Engineer: The target is formiminoglutamase from Vibrionaceae.

Target sequence: MLYRDDDQLTYAQLPTRVEELTDFIAECDYLYLTIDLDVFPAAVAPGVSAPAARGVPLDIIEALLIPIVEASASDGEKKLLVFDIAEYNPRFDIDNQTARVAARLAWWVARRMR

Starting binder: FNVTEDDFLRVILAAARIEPLPSVDVTLEPVPPPENPEEFEREIAARRPLIVIHLNFDDPPDGPERYLLFLWIDDDGRLRLVRRRL

Predicted structure:
Amino acid sequence: MLYRDDDQLTYAQLPTRVEELTDFIAECDYLYLTIDLDVFPAAVAPGVSAPAARGVPLDIIEALLIPIVEASASDGEKKLLVFDIAEYNPRFDIDNQTARVAARLAWWVARRMR
Amino acid sequence: FNVTEDDFLRVILAAARIEPLPSVDVTLEPVPPPENPEEFEREIAARRPLIVIHLNFDDPPDGPERYLLFLWIDDDGRLRLVRRRL
């Protein structure tokens, strides 16, 4: 598992983070990915129990997803087996904003998991 | 497949409109770890893609309620959903 704090996930640092992630993925046979919606700024994903004051922008998360969804195993199949979206609490959502983030992530990943 | 972002949104919103049940929270294990990785990989490919969403109603009147949504694209290119109470 690989963990980074939100202050380590800036636009200036993104190429380095992608490279680190790509190296980690190369060591794995297959992947189970979880994204907690509470990693996003409260203005992006308010529908969580513990919103982040700063958080990580959606653009950065999507850029980090690229090496994950594109990774292929030795048999030519994708390494990503399951995409898991956690921490969605519809009670705290505003104008379905968090549901839209979840839907975008699910759609974006699903079309690329093949 | 022709499934759109809006299709995912509508399915998620439909599943998220469930009201908290008065019943006791039921904890279901997430998609279980594979006992046979080759067989499990084939099942995942057949469900393609497998998306899991955790719904967490931490503040319902009767305590927390949690559900798993399992979404996949079937062989006909349609978005499918199964909801399970935890």
């Amino acid at each position: 598992m690989l963990y980074r704090d939100d202050d380590q996930l800036t636009y200036a640092q993104l190429p380095t983070r992608v490279e680190e992630l790509t190296d980690f993925i190369a060591e794995c046979d297959y992947l189970y990915l979880t994204i907690d919606l509470d990693v996003f700024p409260a203005a992006v994903a308010p529908g969580v129990s513990a919103p982040a004051a700063r958080g990580v922008p959606l653009d950065i998360i999507e850029a980090l997803l690229i090496p994950i969804v594109e990774a292929s195993a030795s048999d030519g199949e994708k390494k990503l087996l399951v995409f898991d979206i956690a921490e969605y609490n519809p009670r705290f959502d505003i104008d379905n904003q968090t549901a839209r983030v979840a839907a975008r992530l699910a759609w974006w990943v699903a079309r690329r998991m093949r | 497949f022709n499934v759109t972002e809006d299709d995912f949104l509508r399915v998620i919103l439909a599943a998220a409109r469930i009201e908290p049940l008065p019943s006791v929270d039921v904890t279901l294990e997430p998609v279980p770890p594979p006992e046979n990785p080759e067989e499990f990989e084939r099942e995942i490919a057949a469900r393609r893609p497998l998306i899991v969403i955790h719904l967490n109603f931490d503040d319902p009147p009767d305590g927390p309620e949690r559900y798993l949504l399992f979404l996949w694209i079937d062989d006909d290119g349609r978005l499918r959903l199964v909801r399970r109470r935890l």

Analyst: The structures are models, so every effect on binding is a prediction, not a measurement.

Engineer: Binder His54 hydrogen-bonds to target Asp84, touches Ala86 and pairs its backbone with Ile85 and Tyr88. Which direction does predicted binding move with His54Gln?

Analyst: Nowhere; it stays about flat. Glutamine keeps those contacts, and its amide probably replaces histidine's ring as a partner for Asp84.

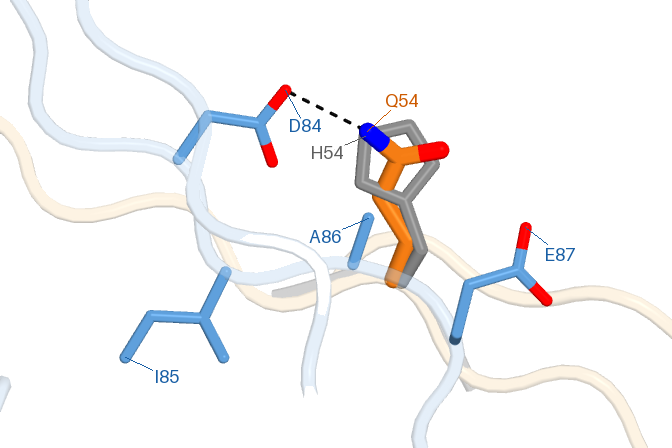
His54Gln beside target Asp84, Ile85 and Ala86, with the old side chain gray, the new one orange and target residues blue. Dashes in these pictures mark polar contacts in a single prediction; only those that persist from model to model count as bonds in the text.

Engineer: Binder Val52 pairs with the backbone of target Phe83 and Ile85 and touches Asp84. Can Val52Phe out-bind the best design so far?

Analyst: No, the prediction is a tie. The ring reaches target Tyr32 and Val82, but binder Leu50 loses Val82, so gain and loss may cancel.

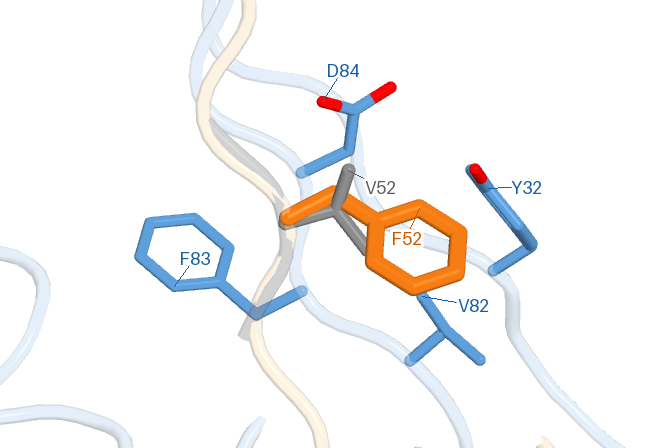
Val52Phe with target Tyr32, Val82, Phe83 and Asp84.

Engineer: In the binder's first helix, Phe8 rests on target Ala103, Ala106 and Trp107, and Leu9 on Ala99, Arg100 and Ala103. In which direction does Phe8Asn/Leu9Ile/Val52Leu, which also changes that strand valine, push binding?

Analyst: Sharply downward in the prediction, with no reliable bound arrangement. Putting a small polar amide on a hydrophobic patch makes Phe8Asn a suspect, but the substitutions can't be separated.

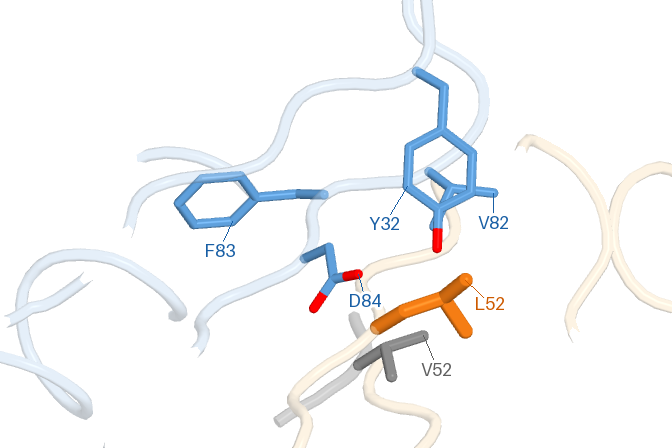
Val52Leu, laid onto the earlier design's pose, with target Tyr32, Val82, Phe83 and Asp84.

Engineer: Binder Pro34 sits in a loop with no stable target contact. How does Pro34Phe affect recognition?

Analyst: Predicted recognition looks essentially the same. The ring finds no lasting partner either, probably because it is too far away.

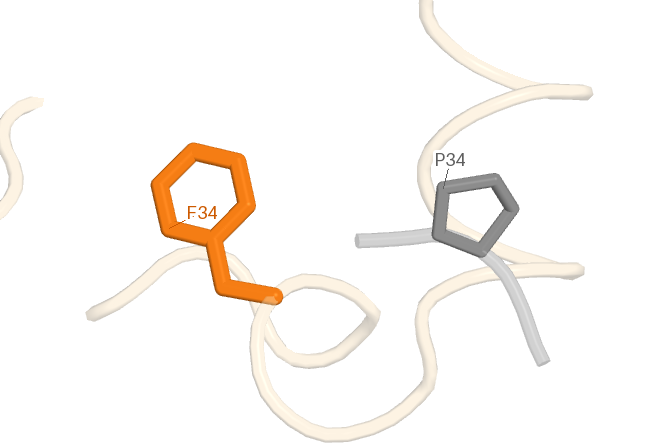
Pro34Phe, with the old binder laid onto the new pose and no target residue close enough to draw.

Engineer: Leu13, in the binder's first helix, touches target Asn96 and Ala99. Which way does binding move with Leu13Met?

Analyst: It is expected to stay flat. Methionine keeps Asn96 and loses Ala99, suggesting some latitude here.

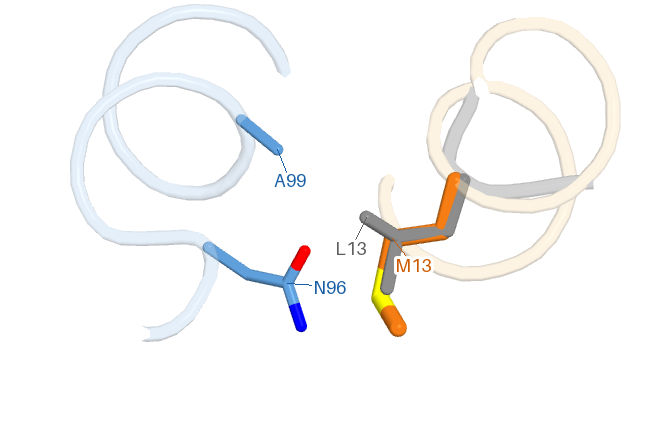
Leu13Met with target Asn96 and Ala99.

Engineer: Binder Glu41, in the second helix, has no steady partner, strand residue Ile51 lies against target Phe83, and loop residue Asp59 touches target Phe92. Can Glu41Met/Ile51Ser/Asp59Glu beat the best design so far?

Analyst: No, it is predicted to fall short. Met41 reaches target Tyr32 and Val82, Ser51 still touches Phe83, and Glu59 only grazes Arg91. Binder Leu50 loses its backbone bond to target Phe83. Serine offers less hydrophobic surface and may loosen the strand, though its role isn't isolated.

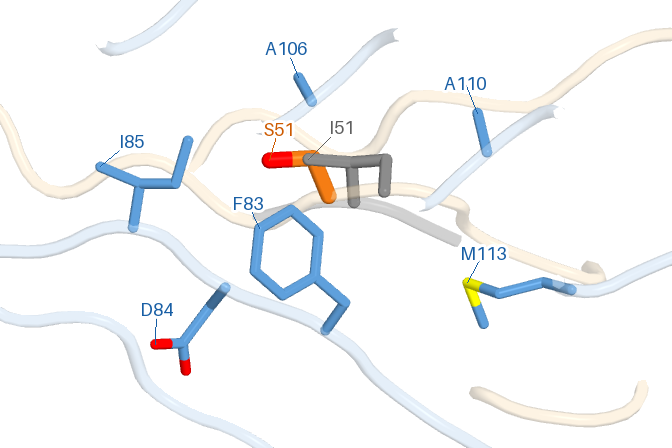
Ile51Ser with target Phe83, Ile85, Ala106 and their neighbors.

Engineer: Binder Asp58, in a loop, hydrogen-bonds to target Ser49. In which direction does Asp58Glu push binding?

Analyst: Nowhere; modeled binding stays put. The longer side chain gives up Ser49 and leans on target Arg91, apparently an even exchange.

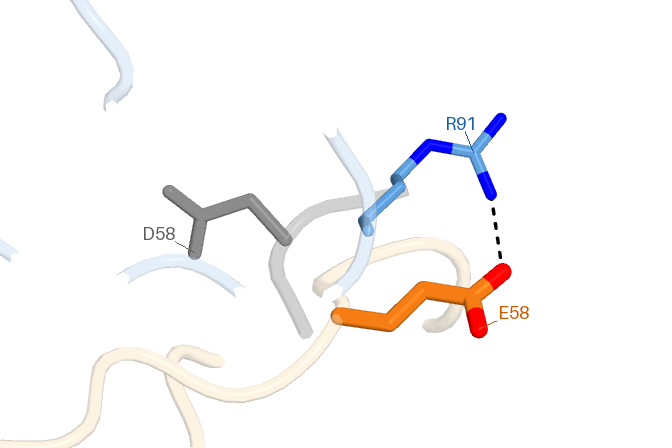
Asp58Glu near target Arg91, with the old binder laid onto the new pose.

Engineer: Binder Ile12, in the first helix, contacts target Ala102 and Ala103, His54 bonds to target Asp84, and Leu55 touches target Tyr88. What does Ile12Val/His54Tyr/Leu55Gln do to recognition?

Analyst: Predicted recognition suffers. Val12 shifts to target Tyr88 and Ala99, Tyr54 loses the Asp84 hydrogen bond, and Gln55 puts a polar group against Tyr88. The altered fit, missing bond or added polarity could each contribute.

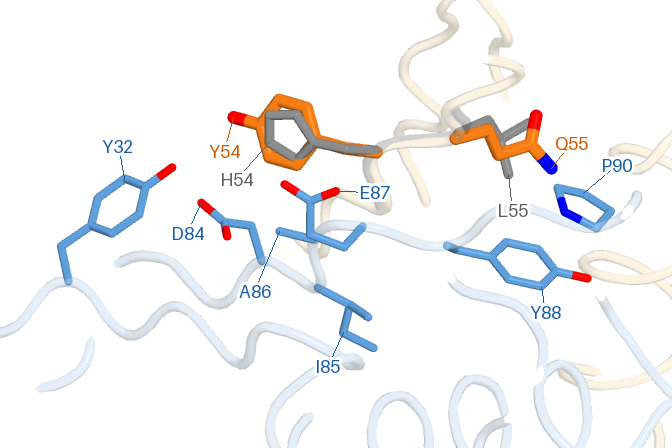
His54Tyr/Leu55Gln with target Asp84, Ala86, Tyr88, Pro90 and their neighbors.

Engineer: Binder Pro49, just before the pairing strand, touches target Ala110 and Met113. Which direction does binding move with Pro49Arg?

Analyst: The prediction stays level. Arginine hydrogen-bonds to the backbone of target Met113, and its own backbone pairs with Leu81. However, it lies near target Arg114, where charge repulsion may offset those gains.

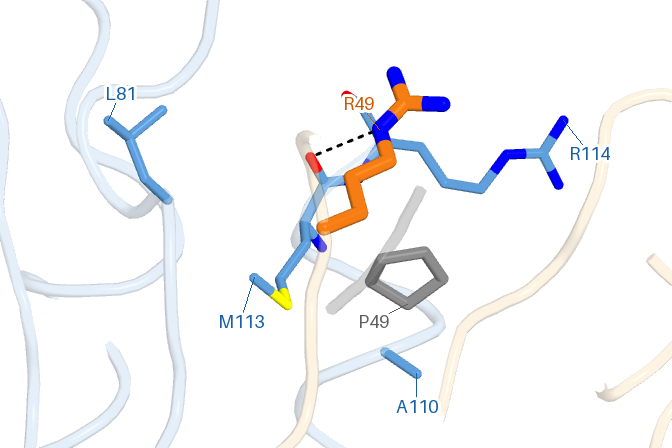
Pro49Arg with target Leu81, Ala110, Met113 and Arg114.

Engineer: Back at binder Glu41, which has no steady target partner, can Glu41Ser out-bind the best design so far?

Analyst: No, it ties in the models. Serine has no steady partner either, so the charge here seems dispensable.

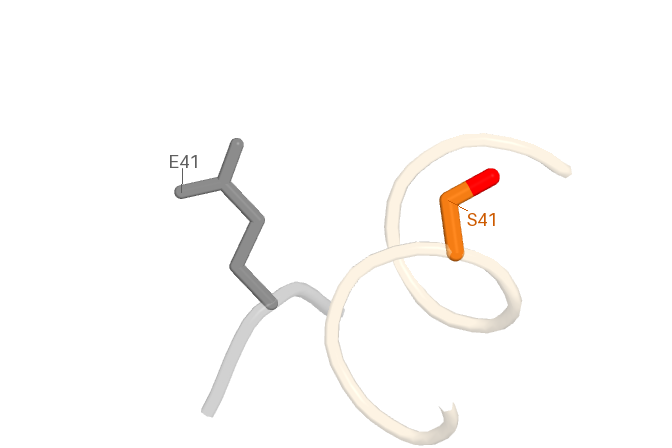
Glu41Ser, with the old binder laid onto the new pose and no target residue close enough to draw.

Engineer: Phe1, at the binder's N-terminus, rests on target Ala110 and Arg111. In which direction does Phe1Met push binding?

Analyst: Upward, by the prediction, so this mutant becomes the best design so far. Methionine touches the same residues, so the contacts don't explain the gain. Its flexible chain may simply fit the helix surface more comfortably.

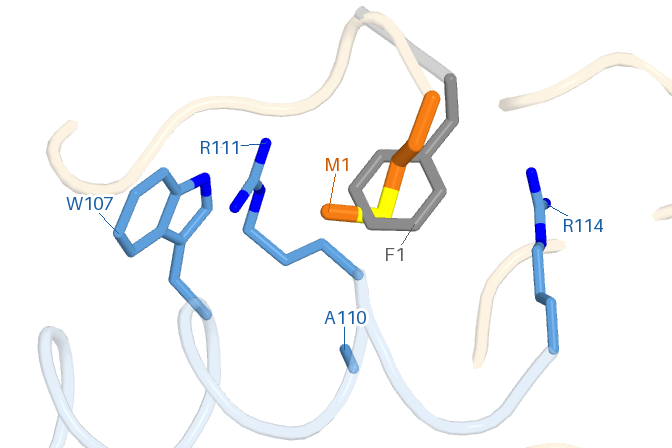
Phe1Met with target Trp107, Ala110, Arg111 and Arg114.

Engineer: Binder Ile73, in the third strand, makes no stable target contact. Could you help me understand how Ile73Asp affects recognition?

Analyst: Recognition is predicted to suffer. Aspartate finds no lasting partner, yet backbone bonds disappear from binder Val3 to target Trp107 and from binder His54 to target Tyr88. A charge at this hydrophobic position may disturb the binder's own fold.

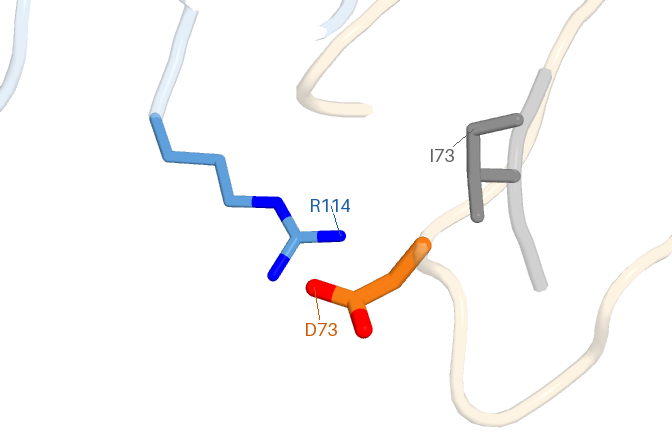
Ile73Asp with target Arg114.

Engineer: Binder Leu9 lies across target Ala99, Arg100 and Ala103. Which way does binding move with Leu9Val?

Analyst: Computed binding stays flat. Valine loses Ala99 but holds the others, while contacts elsewhere rearrange. A smaller hydrophobic residue seems sufficient.

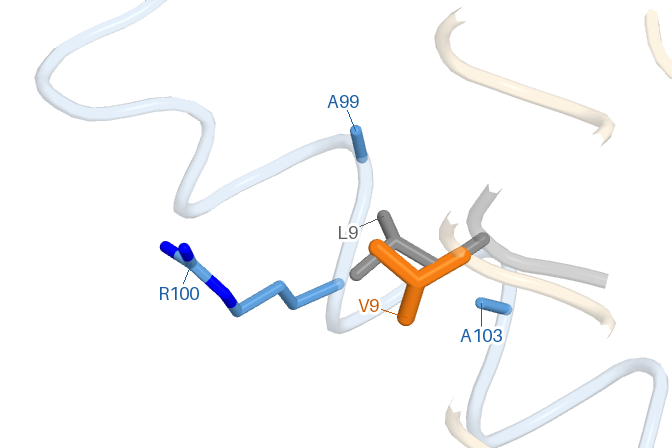
Leu9Val with target Ala99, Arg100 and Ala103.

Engineer: Binder Ile12 now sits among target Tyr88, Ala102 and Ala103. Can Ile12Phe outdo the best design so far?

Analyst: No, it falls short in the prediction. The ring keeps Tyr88 and Ala102 but trades Ala103 for Ala99. The earlier valine mutant also lost Ala103, so isoleucine's shape may suit this spot, although that mutant had other substitutions.

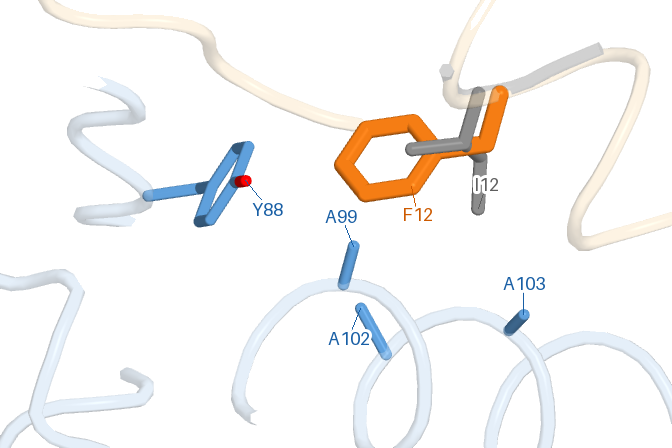
Ile12Phe with target Tyr88, Ala99, Ala102 and Ala103.

Engineer: Binder Met1 touches target Ala110 and Arg111. Helix residue Glu5 touches target Trp107 and forms a salt bridge with Arg104, while Leu50 touches target Val82 and pairs with Phe83. In which direction does Met1Ile/Glu5Leu/Leu50Met push binding?

Analyst: Downward, as modeled. Ile1 has no stable contact, Leu5 adds target Ala103 but cannot form the salt bridge, and Met50 keeps leucine's partners. The lost terminal packing, the lost charge pair or both could be responsible.

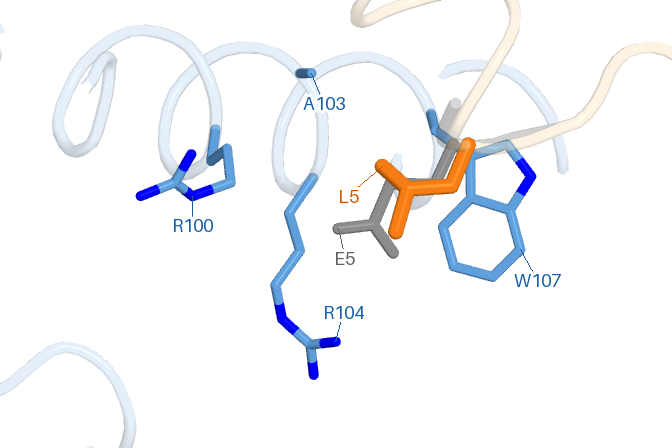
Glu5Leu with target Arg100, Ala103, Arg104 and Trp107.

Engineer: Binder Pro49 now touches target Met113, Leu50 contacts target Val82 and Phe83, and Leu55 rests on target Tyr88 and Pro90. What does Pro49Phe/Leu50Ile/Leu55Met do to recognition?

Analyst: Predicted recognition improves, making this the best design so far. Phe49 nestles among target Leu80, Leu81, Val82, Phe83 and Met113. Ile50 loses Val82 but extends the backbone pairing to Leu81, and Met55 keeps leucine's partners. Binder Arg48 also gains a salt bridge with target Asp75. Filling a hydrophobic patch and lengthening the paired strand may both help, but no substitution can take sole credit.

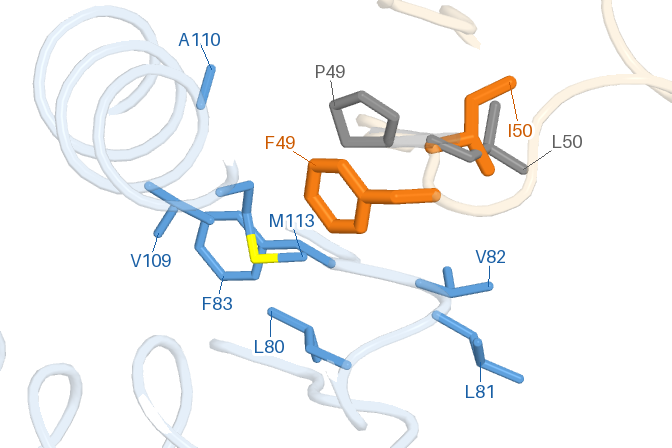
Pro49Phe/Leu50Ile with target Leu80, Leu81, Val82, Phe83 and Met113.

Engineer: Binder Asp58 now hydrogen-bonds to target Ser49 and Asn89 and touches Phe92. Which direction does binding move with Asp58Asn?

Analyst: Nowhere, in the prediction. Asparagine only brushes target Asn89 and Arg91. As with glutamate, losing aspartate's hydrogen bonding seems to cost little.

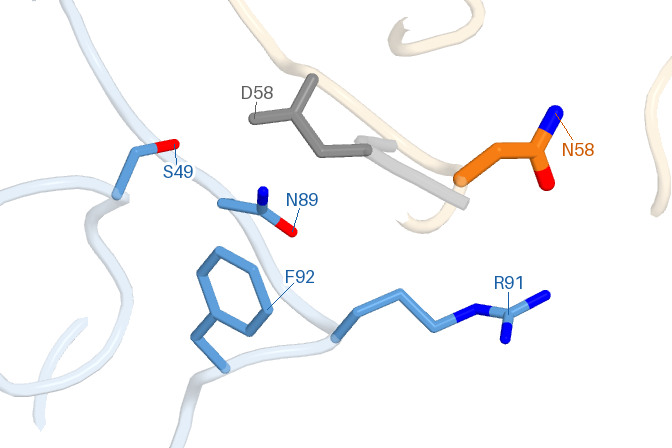
Asp58Asn with target Ser49, Asn89, Arg91 and Phe92.

Engineer: Which design is best overall?

Analyst: The one carrying Phe1Met/Pro49Phe/Leu50Ile/Leu55Met, which is predicted to bind far better than the starting design.

Final binder: MNVTEDDFLRVILAAARIEPLPSVDVTLEPVPPPENPEEFEREIAARRFIIVIHMNFDDPPDGPERYLLFLWIDDDGRLRLVRRRL

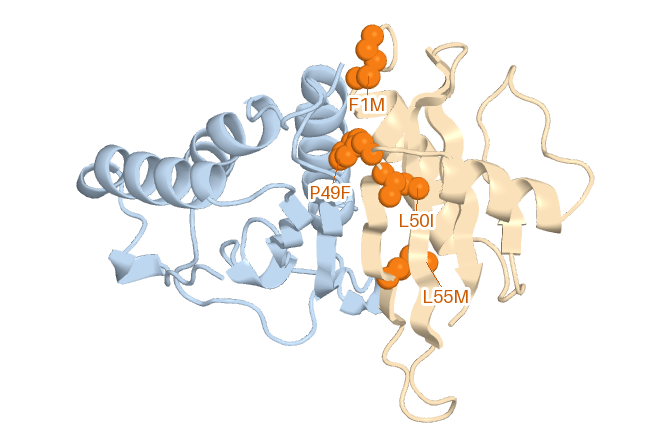
The final complex, with the target pale blue, the binder pale orange and side chains that differ from the start as orange spheres.

Engineer: What does this target want from a binder?

Analyst: The predictions favor a strand and a helix working together. Binder positions 50, 52, 54 and 56 pair backbones with the target stretch from Leu81 to Tyr88. Hydrophobic residues at 51, 53 and 55 cover target Phe83, Ile85 and Tyr88, and histidine or glutamine at 54 bonds to target Asp84. The best combination also puts an aromatic ring at 49, beside an Arg48 that pairs with target Asp75.

Against the target's alanine-rich helix, the favored binder has methionine at 1, phenylalanine at 8, leucine or valine at 9 and isoleucine at 12, with Glu5 meeting target Arg104. Binder positions 13, 34, 41, 52 and 58 tolerate the single substitutions tried.

The predictions argue against a bulky ring at binder position 12 and an acid at 73, even though 73 has no steady target contact. They also caution against polar residues at 8, 51 or 55 and against losing the Glu5 salt bridge, though that evidence comes only from combined substitutions.